User: What surface does this antibody Fv cover on its target, a DUF1330 domain-containing protein from Pseudomonadota?

Target sequence: MHLIEILLPLRDADGEAFPAEYYDDLAQHLTDKFGGVTSFLRAPAEGRWHGGGATQREDIAVMEVMARSFDREWWAALKNELTAKFRQEELIVRCQMVELL

Starting design: VH: QVQLQQSGPGLVKPSQTLSLTCGISGDSITRDGNSWNWLRQSPSRGLEWLGRTYFGSRRFNDYAVSMKSRITINPDTSRNQFSLQLNSVTPEDTAVYYCARRYVIRIGDTQRIKMVWGRGTLVTVSS VL: QSVLTQPPSASGTPGQRVTISCSGSSSNIGSRSVNWYQQVPGKPPKLLIYYSDQRPSGVSDRFSGSKSGTSASLAISGLQSEDEADYYCEAKEYISMARVFGGGTKLTVL

A model of the two together, with the target as the first chain:
Amino acid sequence: MHLIEILLPLRDADGEAFPAEYYDDLAQHLTDKFGGVTSFLRAPAEGRWHGGGATQREDIAVMEVMARSFDREWWAALKNELTAKFRQEELIVRCQMVELL
Amino acid sequence: QVQLQQSGPGLVKPSQTLSLTCGISGDSITRDGNSWNWLRQSPSRGLEWLGRTYFGSRRFNDYAVSMKSRITINPDTSRNQFSLQLNSVTPEDTAVYYCARRYVIRIGDTQRIKMVWGRGTLVTVSS
Amino acid sequence: QSVLTQPPSASGTPGQRVTISCSGSSSNIGSRSVNWYQQVPGKPPKLLIYYSDQRPSGVSDRFSGSKSGTSASLAISGLQSEDEADYYCEAKEYISMARVFGGGTKLTVL
Repeated sequence: MHLIEILLPLRDADGEAFPAEYYDDLAQHLTDKFGGVTSFLRAPAEGRWHGGGATQREDIAVMEVMARSFDREWWAALKNELTAKFRQEELIVRCQMVELL
Repeated sequence: QVQLQQSGPGLVKPSQTLSLTCGISGDSITRDGNSWNWLRQSPSRGLEWLGRTYFGSRRFNDYAVSMKSRITINPDTSRNQFSLQLNSVTPEDTAVYYCARRYVIRIGDTQRIKMVWGRGTLVTVSS
Repeated sequence: QSVLTQPPSASGTPGQRVTISCSGSSSNIGSRSVNWYQQVPGKPPKLLIYYSDQRPSGVSDRFSGSKSGTSASLAISGLQSEDEADYYCEAKEYISMARVFGGGTKLTVL
């Protein structure tokens, strides 16, 4: 089984949330193709920086898909579409092999 | 604090390229959360946003829909400045041009915006 | 003309409350926040309101913003002579992220 994760920003460059339709449309598309999608908020595992300074950080949304096969061309095309829609220079889509117990 | 210093010619002939530069002091152009904007203002068209270059976890540009075929905004990180190029100008492009910093700060779960404007540069497009 | 519609002028007397409207569409004000700017003649614009109802540091609490549906409003309470200026609303198109302005409102303090 392949676990595919799509990492999406929650806020645009002005600090304002993207329209909910962006996430709902993607979730529907993935559900239609793969039979389901899991979405959740992902916070960094680490806390504040040493030395008293704070670096600006961005919460992300993660959409996960479990698939029996991994079509690289299809996922690359989706990544390109999402990169444009979310105004990203580069959007992260990653895949790993997992075993279901 | 942050100051913006605009430079460039005040007179441009029709069909030529309008070129302006905005120098930045008091902050780095690449600081996370900075958005570097160009705007213009004329009596007939009012205030117009032209585009921006953004530095954050992601680097990108946005342009006004009406301008995207003619406009380029370029950062110059080594000189801590950014530029506007507007191709194929006509007298309708006569305006006061502003550069502006929009800085988004995250404090806990809230976002705050700080802005700084340049003084403006009158650009006349005339033969 | 401008994508967002503002009245070209507004007026009030010192101490009064004045509101300035800004009308847009579902693709801008209806989906995204509204900013307001004040411009005194001969100077660049100044941010008064962001995220529809937030004031930057140093802006008087006499200024307040709101939006409902596809319209936004700037309210100025306790009107003062130094409030005489041009006022612009700004919104963002929700797909393109391009910023659009109203035509401006010249406020006269009588």

Expert: Mostly loops: the acidic stretch from Arg11 to Pro19, with the helical Tyr22 just beyond it, and patches around Glu58 and Arg87. Numbering is sequential along each chain; binder residues are marked VH or VL, and the others are the target's. All structures and binding outcomes here are computer predictions, not measurements.

User: VH Phe60, in CDR-H2, rests against Ala13 and Arg87. Does VH Phe60 to Leu weaken or strengthen the grip?

Expert: Neither; the predicted grip is essentially unchanged. Leucine only grazes those residues, while CDR-H3 gains hydrogen bonds to Arg11 and the Asp12 backbone. The ring seems dispensable. The starting design remains the reference, the best so far.

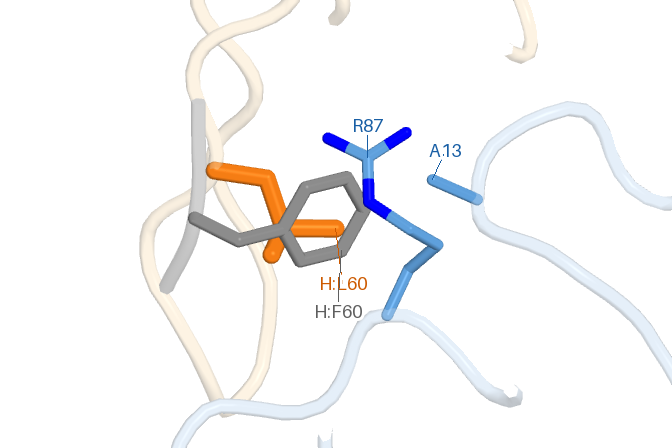
VH Phe60 to Leu near Ala13 and Arg87, with the old side chain gray, the new one orange and target residues blue. Only one of the repeated predictions is pictured each time, with dashes for its possible hydrogen bonds; only those that persist from model to model count as bonds in the text.

User: VL Arg32, in CDR-L1, forms salt bridges with Asp12 and Glu16, lies against Glu16 and Pro19, and hydrogen-bonds to the Ala17 backbone. Which way does binding move with VL Arg32 to Met?

Expert: Predicted binding stays flat. Methionine gives up the polar bonds but keeps the packing, so the charge may add little here.

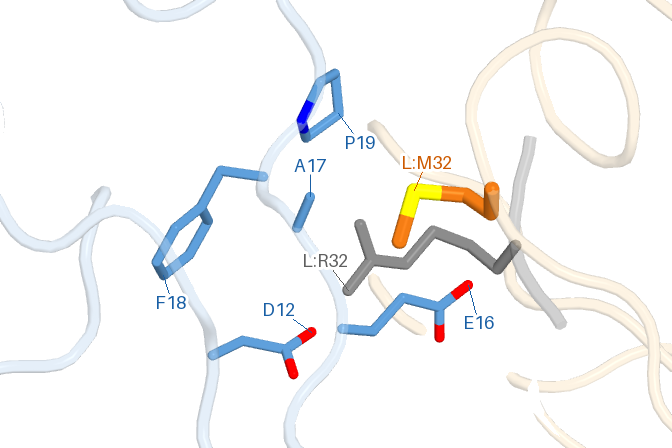
VL Arg32 to Met beside Asp12, Glu16, Ala17 and Pro19.

User: VH Arg58, in CDR-H2, touches and hydrogen-bonds to Gln88. How do you rate VH Arg58 to Lys?

Expert: Most likely neutral for predicted binding. Lysine stays positive and settles against Glu89 instead, perhaps an even trade.

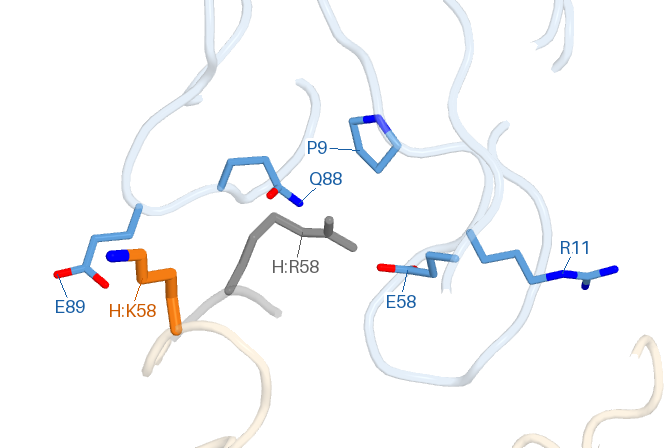
VH Arg58 to Lys near Gln88 and Glu89.

User: VH Ser57 hydrogen-bonds to Glu58, and VH Arg102 in CDR-H3 skims Asp14. Is binding enhanced by VH Ser57 to Asn with VH Arg102 to Lys?

Expert: No, it is predicted to be essentially unaltered. The asparagine makes a backbone-to-backbone hydrogen bond with Glu89, and the lysine forms a salt bridge with Asp14. VL Arg32 loses its salt bridges, so gains and losses may cancel.

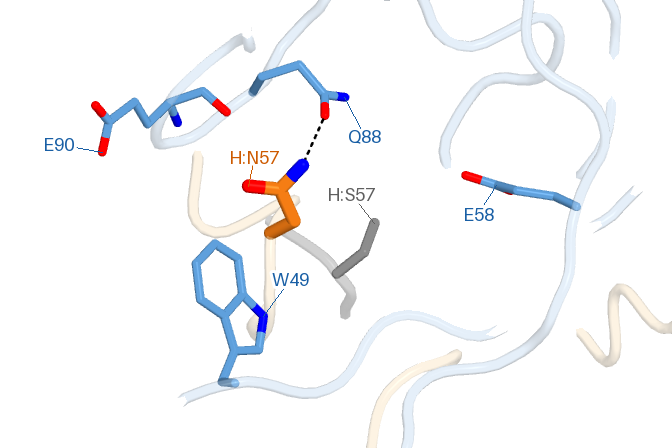
VH Ser57 to Asn near Glu58 and Gln88.

User: VH Arg58 still bonds to Gln88, and VH Ile113 in CDR-H3 brushes Asp14. Does VH Arg58 to Thr with VH Ile113 to Phe weaken or strengthen the grip?

Expert: Neither, in the prediction. Threonine lies against Gln88 and Glu89 and hydrogen-bonds to the Arg87 backbone, plausibly standing in for arginine. The phenylalanine finds no lasting contact.

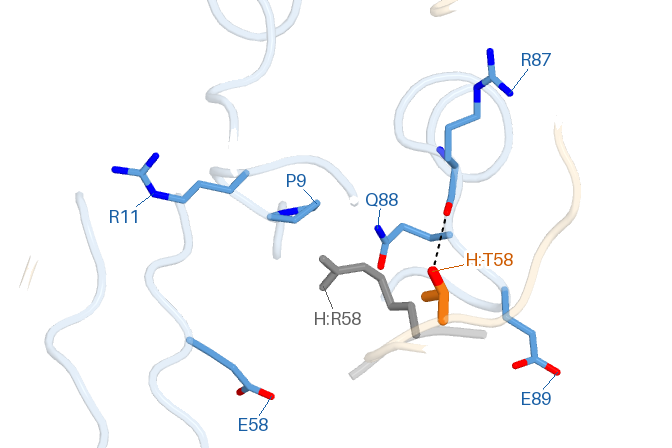
VH Arg58 to Thr near Arg87, Gln88 and Glu89.

User: Where does binding go with VH Ile113 to Gln and VL Arg32 to Phe, replacing the light touch on Asp14 and the salt bridges to Asp12 and Glu16?

Expert: Nowhere; computed binding stays level. Glutamine hydrogen-bonds to the Asp14 backbone, and phenylalanine covers Glu16 and Pro19, again suggesting that packing can suffice there. None of these variants replaces the reference.

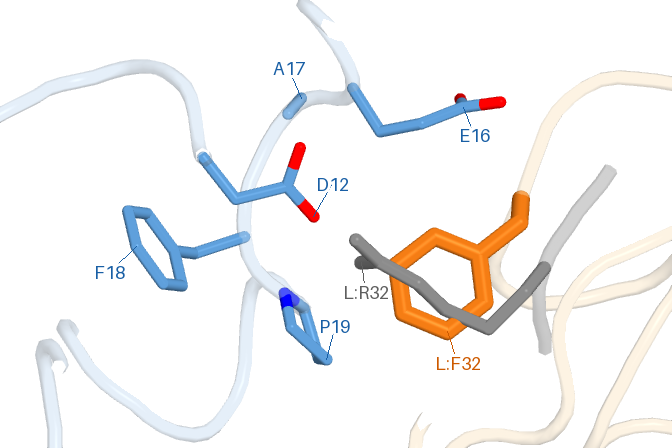
VL Arg32 to Phe beside Asp12, Glu16 and Pro19.

User: VL Met97, in CDR-L3, sits against Phe18 and Arg87. How do you rate VL Met97 to Gln?

Expert: Most likely beneficial: predicted binding improves, and this variant becomes the reference. Glutamine only brushes Arg87 and several VL polar contacts disappear, but VH Gly108 gains backbone hydrogen bonds with Arg57 and Asp59. A polar amide may suit the charged surroundings, though the local contacts do not explain the gain.

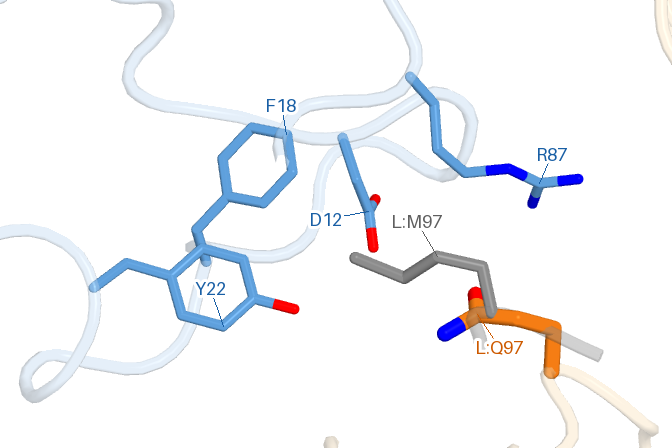
VL Met97 to Gln near Phe18 and Arg87.

User: VH Asp109, in CDR-H3, lies close to the like-charged Asp59. VL Arg32 now touches Glu16 and bonds to the Ala17 backbone. Is binding enhanced by VH Asp109 to Asn with VL Arg32 to Met?

Expert: Yes, predicted binding is enhanced, and both substitutions enter the reference. Asparagine hydrogen-bonds to the side chain and backbone of Asp59, while methionine lies on Glu16 and Pro19. Replacing repulsion with a hydrogen-bond donor is a plausible reason. The methionine was neutral alone, but in an earlier background, so the credit stays with the pair.

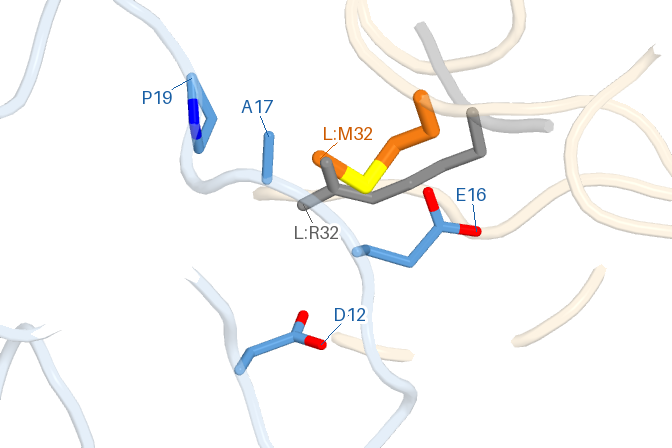
VL Arg32 to Met beside Glu16, Ala17 and Pro19.

User: In this reference, VH Arg58 leans on Gln88 and Glu89. Does VH Arg58 to Lys weaken or strengthen the grip now?

Expert: It strengthens the predicted grip and is carried forward. Lysine touches just Gln88, so the contacts offer no clear reason. The same substitution was neutral earlier, which suggests its value depends on the rest of the interface.

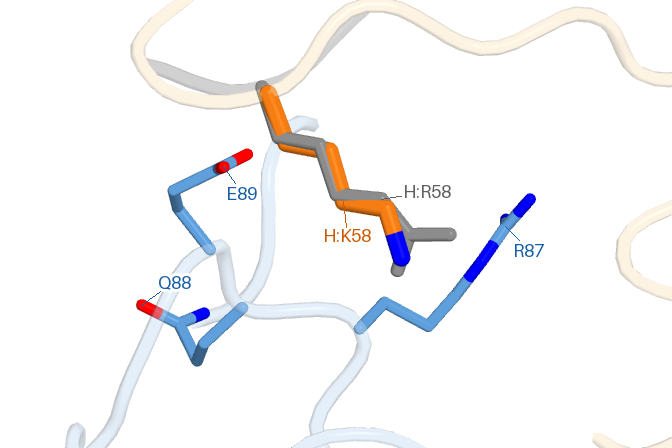
VH Arg58 to Lys near Arg87, Gln88 and Glu89.

User: VH Tyr103, in CDR-H3, has no stable contact with the target. Which way does binding move with VH Tyr103 to Arg?

Expert: It stays flat in the prediction, and the reference stands. Arginine finds no partner either; added positive charge probably needs an acid within reach to help.

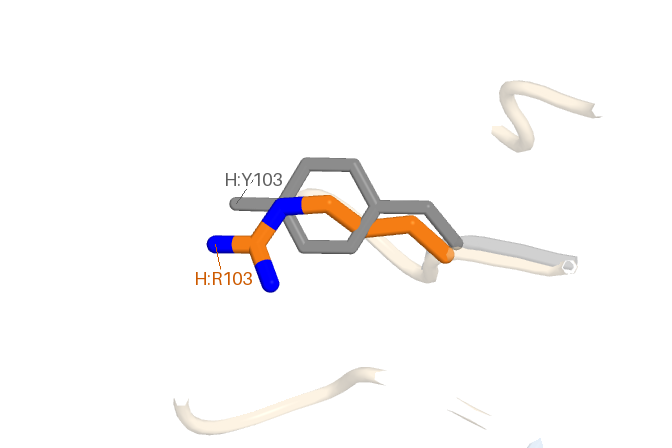
VH Tyr103 to Arg, with no target residue close enough to draw.

User: VH Ser35, in CDR-H1, grazes Asp14, and VH Phe60 rests on Ala13 and Arg87. How do you rate VH Ser35 to Tyr with VH Phe60 to Val?

Expert: Most likely very harmful. Predicted binding falls sharply, and the variant is dropped. It cannot be placed reliably on the target, so its contacts are unknown. Tyrosine might crowd Asp14, or valine might be too short to reach its partners.

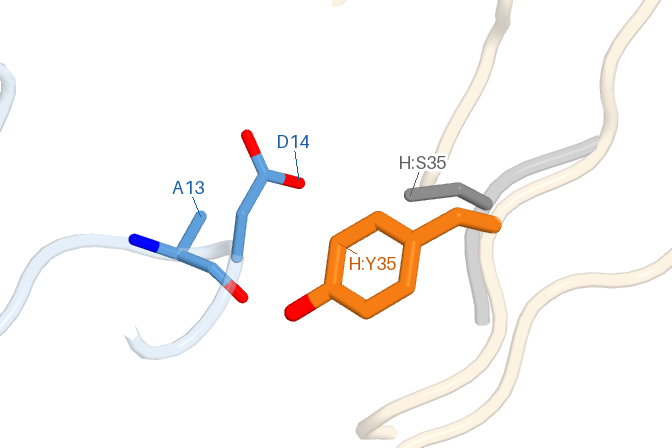
VH Ser35 to Tyr near Ala13 and Asp14, with the variant laid onto the earlier design's pose.

User: VH Tyr54, in CDR-H2, lies against Ala13. Is binding enhanced by VH Tyr54 to Ile?

Expert: No, predicted binding is diminished, so tyrosine stays. Isoleucine still touches Ala13, but VH Phe60 loses that contact, and CDR-H3 loses hydrogen bonds to the Asp12 and Asp59 backbones. Tyrosine's particular shape may help seat the neighboring loops.

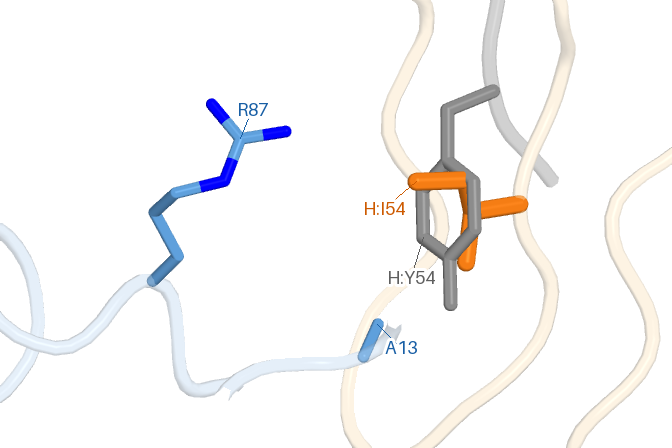
VH Tyr54 to Ile near Ala13 and Arg87.

User: VH Tyr54 meets Ala13, and VL Met32 meets Glu16 and Pro19. Does VH Tyr54 to Trp with VL Met32 to Trp weaken or strengthen the grip?

Expert: It greatly weakens the predicted grip, and neither is kept. The VH tryptophan extends its contacts to Arg87 and the VL one to Phe18, yet VH Phe60 leaves Ala13 and VL Gln97 stops resting on Arg87. The bulky rings may disturb the fit, though either could be responsible.

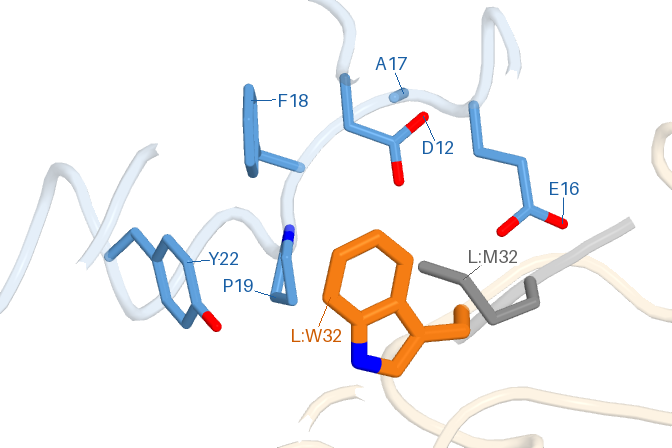
VL Met32 to Trp beside Glu16, Phe18 and Pro19.

User: VH Phe60 contacts Ala13 and Arg87, and VH Asn61 skims Arg87. Where does binding go with VH Phe60 to Gly and VH Asn61 to Gln?

Expert: Downward, as predicted, so the reference holds. Neither new residue keeps a steady contact, the binder shifts, and VH Asn109 loses its bonds to Asp59. Glycine may remove support against Arg87, but its effect is not isolated.

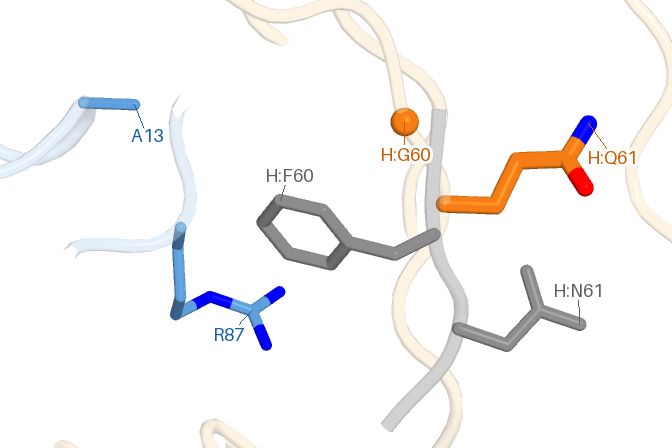
VH Phe60 to Gly and VH Asn61 to Gln near Ala13 and Arg87.

User: VH Phe60 still rests on Ala13 and Arg87, while VL Glu93 in CDR-L3 makes no stable contact. How do you rate VH Phe60 to Leu with VL Glu93 to Asp?

Expert: Most likely beneficial for predicted binding; this becomes the reference. Leucine lies against Arg87, and the aspartate stays clear of the target. VH Arg102 gains a hydrogen bond to the Asp14 backbone and VL Tyr94 settles on Tyr22, so the gain may be indirect. Leucine alone was neutral in the starting design, and neither substitution can claim the credit here.

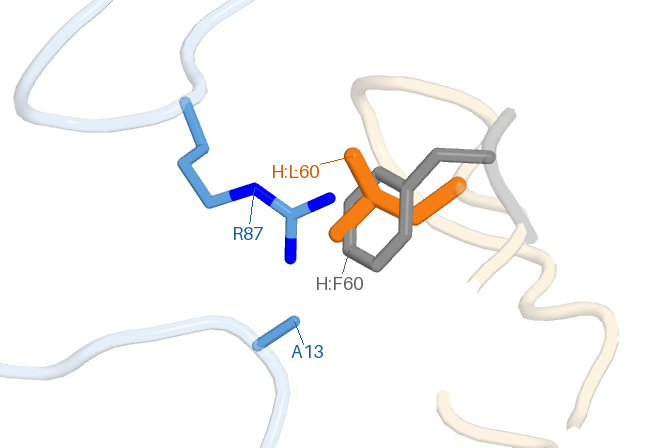
VH Phe60 to Leu near Ala13 and Arg87.

User: VH Arg52, in CDR-H2, forms a salt bridge with Asp14 but lies near the like-charged Arg87. VL Ser31, in CDR-L1, brushes Pro19 and Glu21. Is binding enhanced by VH Arg52 to Tyr with VL Ser31 to Tyr?

Expert: No, predicted binding is greatly diminished, and the reference stays. The VL tyrosine covers Pro19 and Glu21 and hydrogen-bonds to Glu21, but the VH tyrosine only grazes Ala13 and Asp14, and VH Asn109 loses its bonds to Asp59. Losing the salt bridge is a plausible cause, though the two substitutions are not separated.

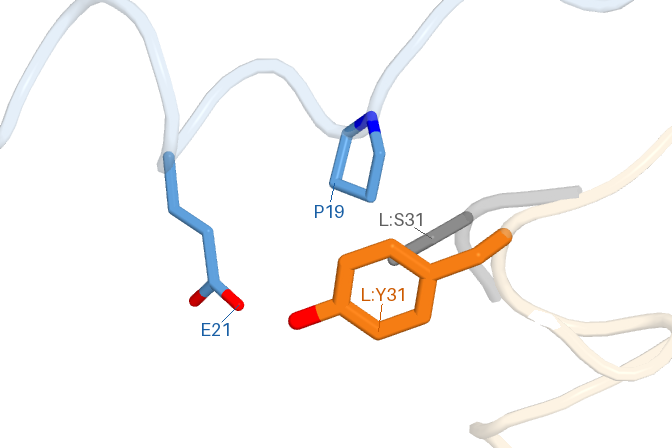
VL Ser31 to Tyr beside Pro19 and Glu21.

User: Which design is best overall, and what does this target want from a binder?

Expert: The current reference, with VH Lys58, Leu60 and Asn109 and VL Met32, Asp93 and Gln97. Its predicted binding is far better than the starting design's, and its interface is modelled with confidence.

Final design: VH: QVQLQQSGPGLVKPSQTLSLTCGISGDSITRDGNSWNWLRQSPSRGLEWLGRTYFGSKRLNDYAVSMKSRITINPDTSRNQFSLQLNSVTPEDTAVYYCARRYVIRIGNTQRIKMVWGRGTLVTVSS VL: QSVLTQPPSASGTPGQRVTISCSGSSSNIGSMSVNWYQQVPGKPPKLLIYYSDQRPSGVSDRFSGSKSGTSASLAISGLQSEDEADYYCEAKDYISQARVFGGGTKLTVL

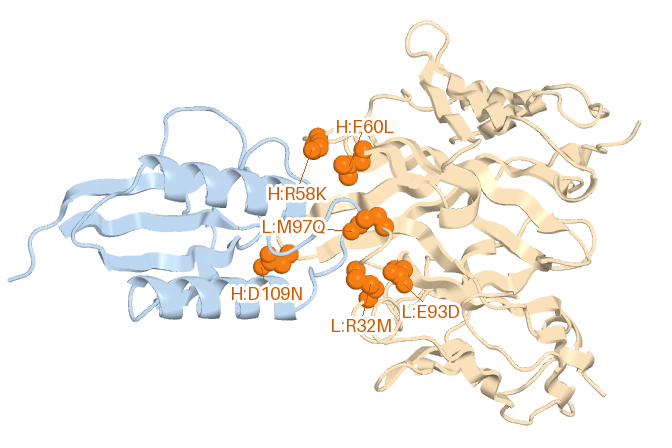
The final complex, with the target pale blue, the binder pale orange and side chains that differ from the start as orange spheres.

The predictions favor positive side chains around Asp14, supplied by VH Arg52 and Arg102 and VL Lys92 and Arg99. Along the same loop, VH Tyr54 rests on Ala13, VH Arg106 and Gln111 and VL Ser33 and Tyr51 provide hydrogen bonds, and uncharged VL Met32 suffices against Glu16. VL Tyr94 covers Pro19 and Tyr22.

At the other patches, they favor a neutral amide facing Asp59 (VH Asn109), lysine by Gln88 and Glu89 (VH Lys58), and a mixed setting for Arg87: hydrophobic VH Leu60, hydrogen-bonding VL Gln97 and acidic VH Asp62.

They disfavor isoleucine in place of VH Tyr54. With less certainty, because these changes came in pairs, they also argue against an acid facing Asp59, losing VH Arg52, shrinking VH position 60 to valine or glycine, tyrosine at VH position 35, and tryptophans at VH position 54 and VL position 32.